The target was a VRR-NUC domain-containing protein from Candidatus Kaiserbacteria bacterium.

Target sequence: MHRAARRDKNEAEIIEALRRHGYSVDQVDSDGTPDLLVGFAGINLLMEVKSKSGKLTKPQVKWHEHWGGQKAIIRSVDEALNVAEGYFNA

Starting nanobody, numbered sequentially along the chain: QVQLQESGGGLVQAGGSLTLSCAVSGLTRIINGMGWFRQAPGKEREFVAAIANLRDRTYYTDSVKGRFTISRDNAKNTVFLQMNSLKPEDTAVYYCAATTIILWSDADDETLYSYWGQGTQVTVSS

Here is the predicted structure of the unmutated complex.
């Protein structure tokens, strides 16, 4: 199942801002996974991009419960940059 | 498995204070945030407060701001809720909860919390 319908202007702005601040970013095109793979300083973070009011779907909740790596939910450029700075520079 | 155990609940007079504690054990996952939710009789469970590992950010529902303080002691794997100026409407079962998701703006969404304690009763009398 593809996630093509979930990519939007908000996601594009977030990707651009992260890259401009020196983070590696790829989009993930797999069912149920977070939208963005973000890399810096030898480690990775998955970011789920949601609208201001969006909630995790049941499949997303199930994925987050079983996933053992680090993941975040972010809703704006400012959130993405703050989360990235805090995570990668901690 | 991650396990949460609340303590510190009880009966207290209005205007009084109480400190709740939540001990975390069985850390088989990285916990990125912890919070407190409460449920009064006949009402839905509601968010009270949370503390995120990221930047030690704290979050409070409006009705407790200025009265409650959430904090943690990493050396003891314990989260605290200091409750001051208690009111009868604070009467509820208080649940500790934990998430593996890095919190920034969603701390009040209970669906992000995968681990829950069994709850501790707080009763505030007139």
């Amino acid at each position: 199942m593809h996630r093509a319908a979930r990519r939007d202007k908000n996601e594009a702005e977030i990707i651009e801002a992260l890259r401009r601040h020196g983070y590696s970013v790829d989009q993930v095109d797999s069912d149920g996974t977070p939208d963005l793979l973000v890399g810096f300083a030898g480690i990775n973070l998955l970011m789920e991009v949601k609208s201001k009011s969006g909630k995790l779907t049941k499949p997303q909740v199930k994925w987050h419960e079983h996933w053992g790596g680090q993941k975040a939910i972010i809703r704006s450029v400012d959130e993405a940059l703050n989360v990235a700075e805090g995570y990668f520079n901690a | 498995q991650v396990q949460l155990q609340e303590s510190g609940g009880g009966l207290v007079q209005a205007g009084g204070s109480l400190t709740l504690s939540c001990a975390v054990s069985g850390l088989t996952r990285i916990i990125n945030g912890m919070g407190w939710f409460r449920q009064a009789p006949g009402k839905e469970r509601e968010f009270v407060a949370a503390i995120a590992n990221l930047r030690d950010r704290t979050y409070y529902t409006d009705s407790v701001k200025g009265r409650f303080t959430i904090s943690r002691d990493n050396a003891k794997n314990t989260v605290f809720l200091q409750m001051n100026s208690l009111k009868p409407e604070d009467t509820a079962v208080y649940y500790c909860a934990a998430t593996t998701i890095i919190l920034w703006s969603d701390a009040d969404d209970e669906t992000l919390y995968s681990y829950w304690g069994q709850g501790t009763q707080v009763t505030v009398s007139s």

All structures and binding outcomes here come from computation, and none was measured in an experiment.

Design 1 made T100I and L112M in the binder's CDR3 and ranked far worse than the starting nanobody. T100 had hydrogen-bonded to target K71, and L112 had rested against target L56 and I73. Isoleucine has no hydroxyl to make that bond, which may have mattered, but no reliable bound structure emerged and the two effects could not be separated.

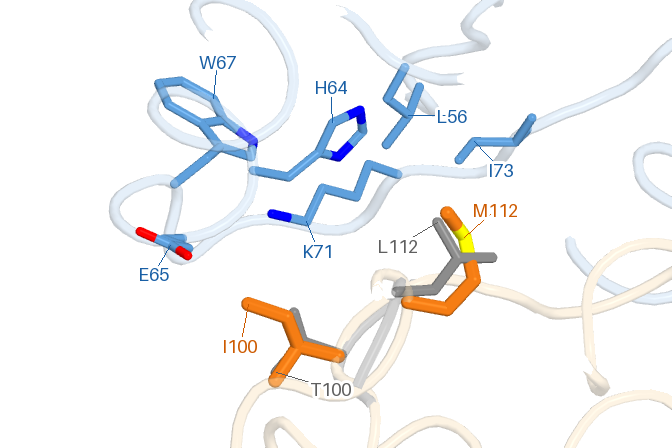
T100I and L112M near target L56, H64, K71 and I73, with old side chains in gray, new ones in orange and target residues in blue. These views use one predicted model apiece and draw its polar contacts as dashes; the description keeps to bonds found in a majority of the models.

Design 2, with I101L and S114W in CDR3, ranked better than the start. Leucine kept the isoleucine's contacts with target H64, K71, A72 and I73. Where S114 had only grazed target E65, tryptophan lay against the helix at H64 and E65, making its broad ring the likelier source of the gain. Binder R29 also gained a hydrogen bond to the target's W67 backbone, and binder L54 reached target Y87, while binder I30 loosened from target Q70. Both changes were carried forward.

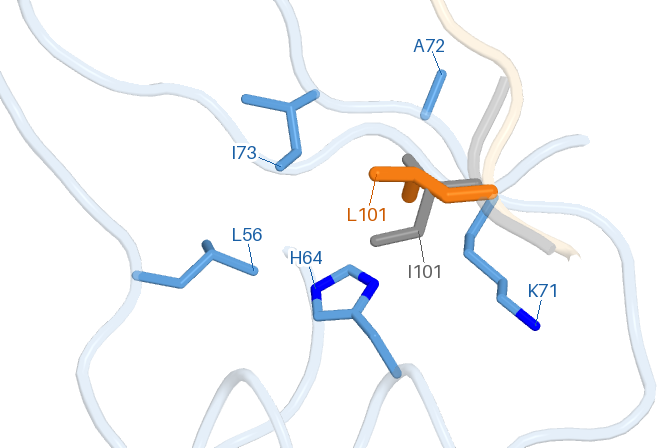
I101L among target L56, H64, K71, A72 and I73.

Design 3 added I30L in CDR1 and L54F in CDR2, and was predicted to diminish binding sharply relative to design 2. I30 had only brushed target Q70, whereas L54 had sat against target V83, G86 and Y87. A rigid phenyl ring might fit poorly so close to that helix, but without a trustworthy model of the complex, neither change could be singled out.

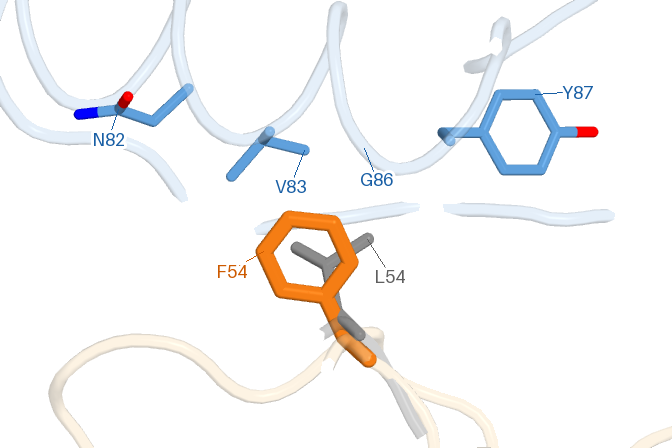
L54F beside target N82, V83, G86 and Y87.

Design 4 combined L101F and I102V in CDR3 and ranked far below the best design so far. Phenylalanine kept the leucine's partners and extended to target L56. Valine preserved the backbone hydrogen bond to target K71 but, being shorter, no longer reached target Y87. Binder R29 lost its bond to the target's W67 backbone, though binder I30 returned to target Q70. Crowding at 101 and poorer filling at 102 were both plausible costs.

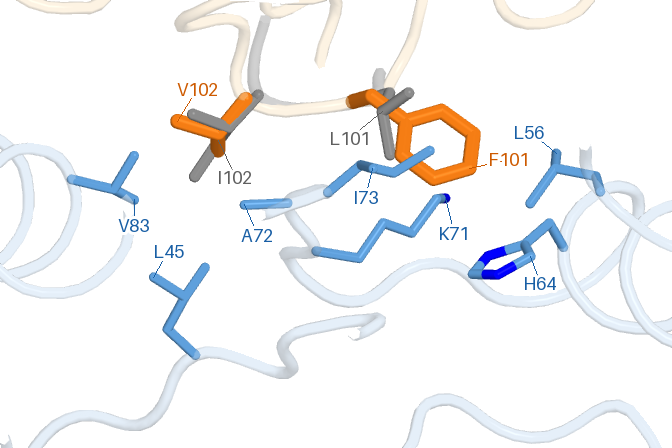
L101F and I102V with target L45, L56, H64, K71, A72, I73 and V83.

In design 5, L101H alone was predicted to diminish binding greatly. Histidine touched the same target residues as leucine and added a hydrogen bond to target H64, while binder L54 slipped off target Y87. The new bond evidently did not compensate, perhaps because burying a polar ring beside target A72 and I73 means giving up its interactions with water.

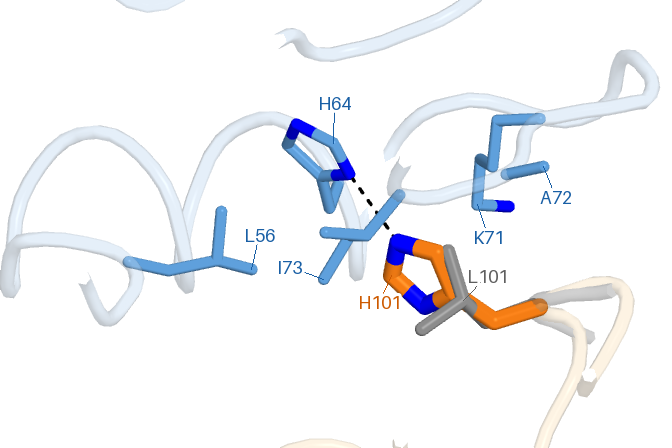
L101H among target L56, H64, K71, A72 and I73.

Design 6 paired R55N in CDR2 with W104A in CDR3 and ranked worse than design 2. R55 had formed a salt bridge with target E85 and a hydrogen bond to target N82, and asparagine kept neither. W104 had covered target E79, N82 and V83, a surface that alanine could hardly reach. Binder L54 and I102 also lost contact with target V83 and A72, respectively. Both changes weakened the hold on the same helix, so this design could not apportion the loss.

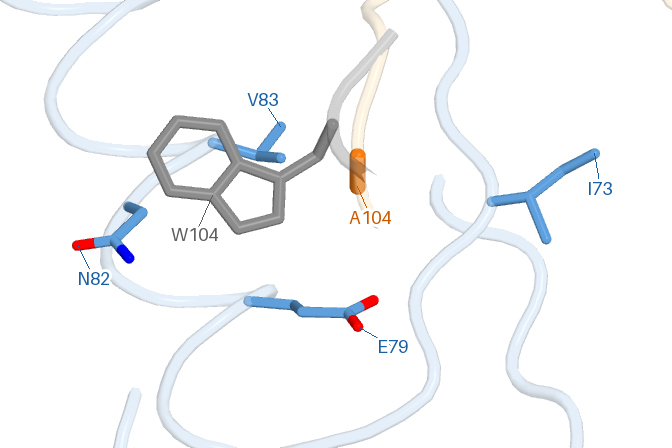
W104A facing target I73, E79, N82 and V83.

Design 7 brought D56G in CDR2 together with the reversion W114S, and it ranked much worse than the best design so far. Binder position 56 had no lasting contact with the target in either form. Serine gave up the tryptophan's packing on target H64 and E65, and binder L54 left target Y87. The missing ring offered the most direct explanation, although glycine could also have made CDR2 more flexible.

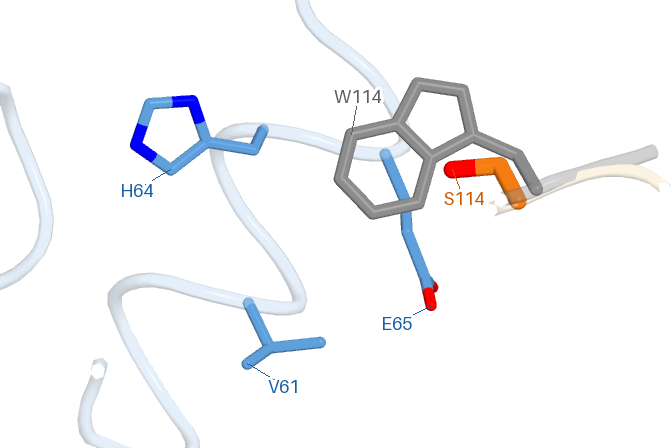
W114S beside target V61, H64 and E65.

For design 8, which carried I30W and L54I, the prediction was diminished binding. Tryptophan only skimmed target G68, finding little use for its bulk, and isoleucine held target V83 and G86 but not Y87. Binder R29 lost its hydrogen bonds to the target backbone at E65 and W67. Since R29 adjoins position 30, the larger residue may have displaced CDR1.

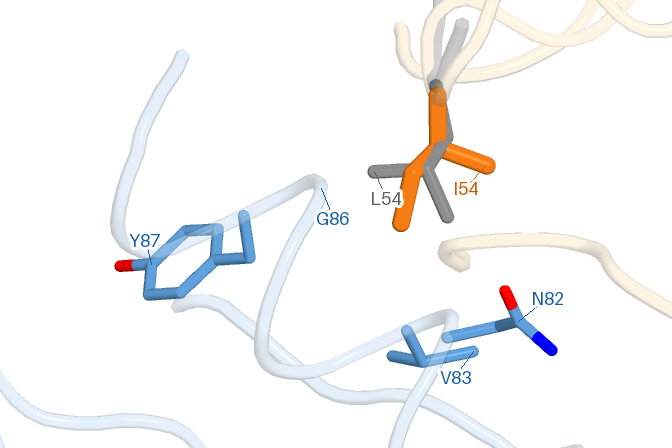
L54I beside target N82, V83, G86 and Y87.

Design 9 tested L101V and ranked about level with design 2, which remained the best design so far. Valine lost contact with target A72 but still met H64, K71 and I73. A smaller aliphatic side chain appeared sufficient here.

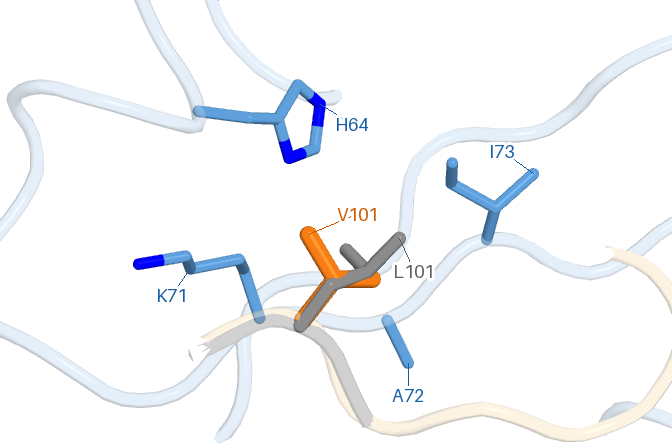
L101V among target H64, K71, A72 and I73.

Design 10 joined L54I to the reversion L101I and was predicted to boost binding over design 2. I54 lay against target G86 and Y87, though not V83 in this model, and I101 had the same partners as the leucine it replaced. Binder I30 regained target Q70, and binder W114 extended to target V61. The branching of the isoleucines may have seated the loops more snugly, though neither change was isolated. Both were kept, and the result made I30W the likelier culprit in design 8.

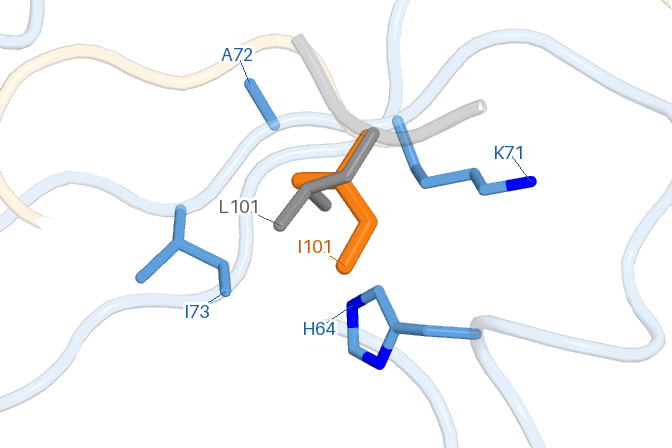
L101I among target H64, K71, A72 and I73.

With L112S, design 11 ranked worse than design 10. Leucine had packed against target I73, which serine scarcely touched, and binder W114 lost target V61. New hydrogen bonds appeared from binder R29 to the target's H66 backbone and from binder S105 to target R75, but did not make up the difference. This suggested that nonpolar cover over I73 was worth more than those polar additions.

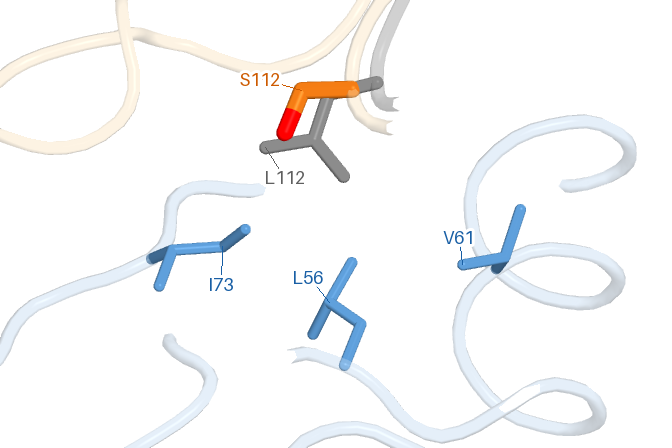
L112S near target L56, V61 and I73.

Design 12 introduced G33A in CDR1 and ranked better than design 10, becoming the best design so far. Neither glycine nor alanine made steady contact with the target, so the contacts did not explain the gain. Alanine restricts the backbone more than glycine does and might have steadied the loop.

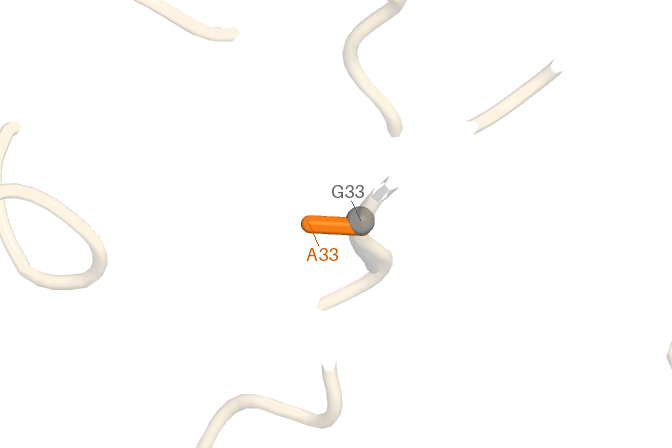
G33A in the binder, with no target residue close enough to be drawn.

Design 13, carrying R55A, left predicted binding essentially unchanged from design 12, and the change was not kept. Alanine gave up both the salt bridge to target E85 and the hydrogen bond to target N82. Such polar contacts can contribute little when water competes for them. In hindsight, this pointed to W104A as the more probable cost in design 6.

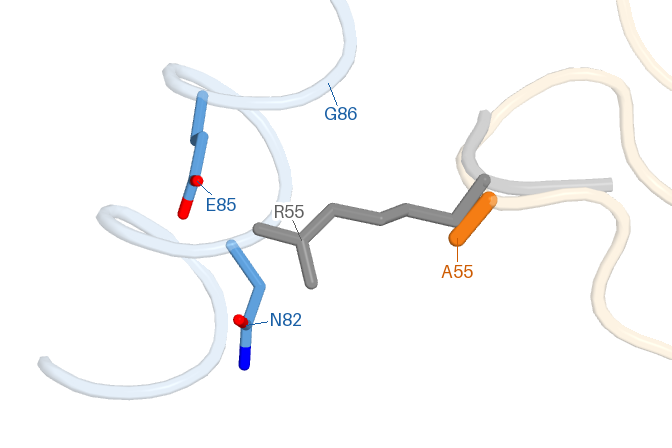
R55A opposite target N82, E85 and G86.

Design 14 made I30N and W114N and ranked far worse than design 12. N30 traded packing on target Q70 for a hydrogen bond to the target's G68 backbone, while binder R29 again lost its backbone bonds to target E65 and W67. N114 only grazed target E65, where tryptophan had spanned V61, H64 and E65. Either the disturbed CDR1 or the uncovered helix could have driven the drop.

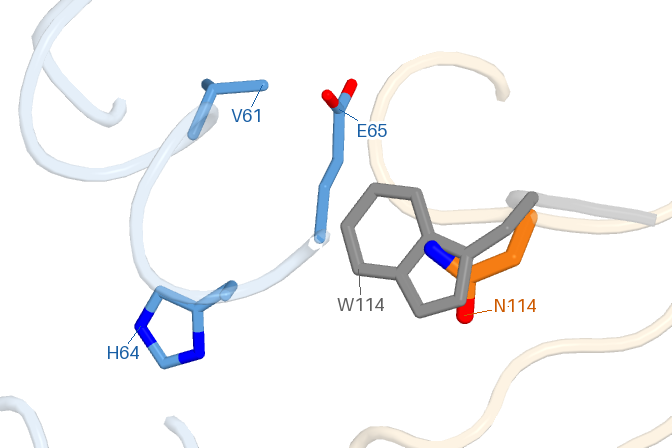
W114N beside target V61, H64 and E65.

Design 15 made W114G by itself and was predicted to diminish binding. Glycine had no steady contact with the target, and new packing of binder I102 on target K71 and binder L112 on target L56 did not offset the loss. This isolated the contribution of W114, supporting the idea that its ring mattered in designs 2, 7 and 14.

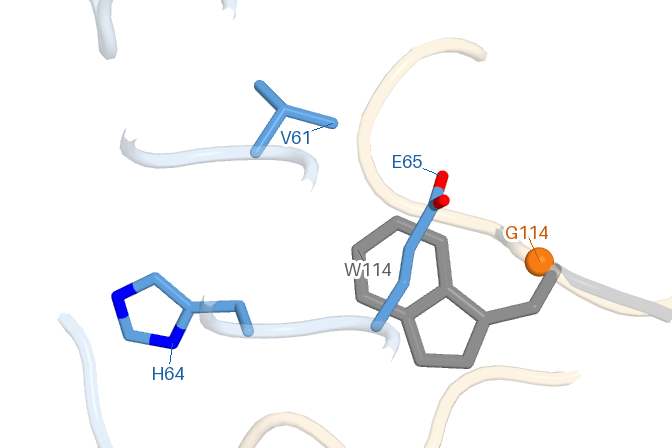
W114G beside target V61, H64 and E65.

Design 16 changed CDR3 with I102T and D106E and fell far below design 12 in rank. Threonine retained the backbone hydrogen bonds to the target strand at K71 and I73, along with packing on A72, but lost target V83 and Y87. Glutamate preserved the salt bridge to target R75. The smaller, more polar residue at 102 was therefore the likelier cause, echoing the loss of Y87 contact in design 4, although a longer acid at 106 could also have strained the loop.

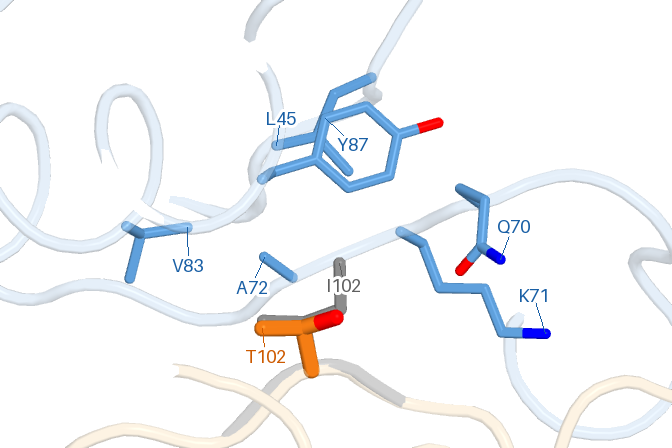
I102T among target L45, Q70, K71, A72, V83 and Y87.

Design 17 tried I101A, ranked about the same as design 12 and did not replace it. Alanine kept only a light touch on target K71, giving up H64, A72 and I73. Binder W114 lost target V61, but binder L103 gained contact with target I73, perhaps compensating. Position 101 thus seemed to tolerate a smaller side chain much better than a polar ring.

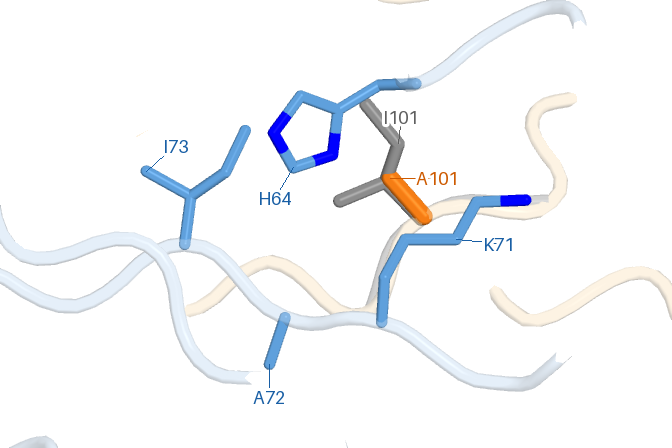
I101A among target H64, K71, A72 and I73.

Design 18 combined I54F and W104R, and a steep fall in binding was predicted relative to design 12. Phenylalanine touched only target G86, losing V83 and Y87. Arginine still lay against target E79 and V83, but lost N82 and formed no salt bridge with E79. Binder R55 also lost its hydrogen bond to target N82. Both changes probably spoiled the fit along this helix, in unknown proportions.

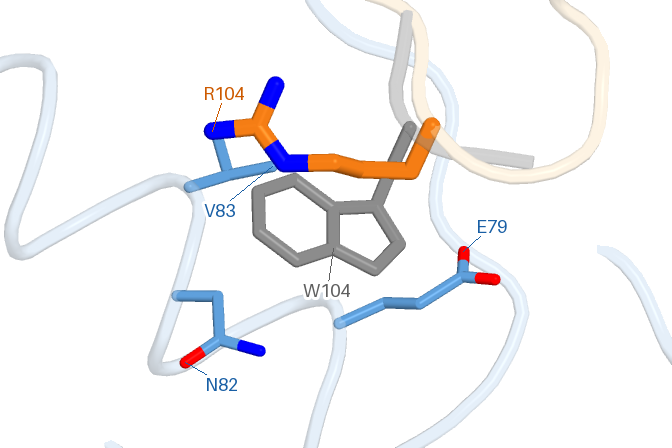
W104R facing target E79, N82 and V83.

Design 12 was the best overall and ranked far better than the start, with a confidently predicted interface. It differed from the starting nanobody by G33A, L54I and S114W, position 101 having returned to isoleucine.

Final sequence: QVQLQESGGGLVQAGGSLTLSCAVSGLTRIINAMGWFRQAPGKEREFVAAIANIRDRTYYTDSVKGRFTISRDNAKNTVFLQMNSLKPEDTAVYYCAATTIILWSDADDETLYWYWGQGTQVTVSS

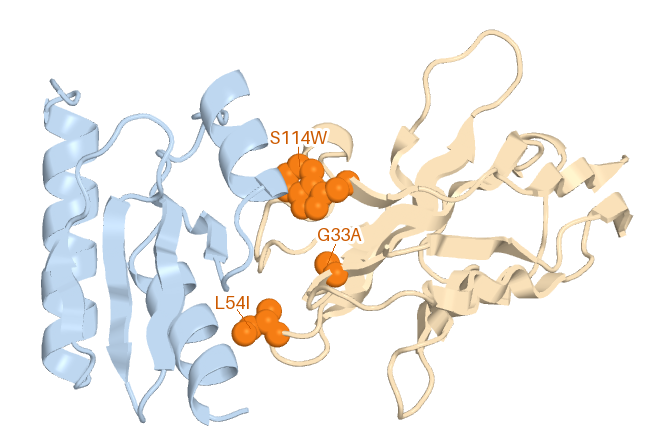
The whole final complex, with the target in pale blue, the binder in pale orange and the side chains that differ from the start as orange spheres.

For this target, the predictions favored a CDR3 that paired its backbone with the K71 to I73 strand and covered the neighboring helices with nonpolar side chains. The clearest evidence, from single changes, supported tryptophan at binder position 114 over target V61, H64 and E65, leucine at 112 against target I73, and alanine over glycine at 33. Position 101 accepted isoleucine, leucine, valine or alanine, whereas histidine was strongly disfavored and phenylalanine was suspect.

Paired changes suggested keeping the binder's I102 to reach target V83 and Y87, W104 over target E79, N82 and V83, and an aliphatic residue such as isoleucine at 54 beside target G86 and Y87. They also favored retaining T100 for its hydrogen bond to target K71, and I30 beside R29 and its bonds to the target backbone. Binder N32, S105 and D106 supplied polar contacts to target Q70, E79 and R75, but their value was never isolated, and the binder's R55 salt bridge appeared dispensable. The predictions argued against aromatic rings at 30 and 54, against shrinking 102, 104, 112 or 114, and against exchanging nonpolar packing for an extra hydrogen bond.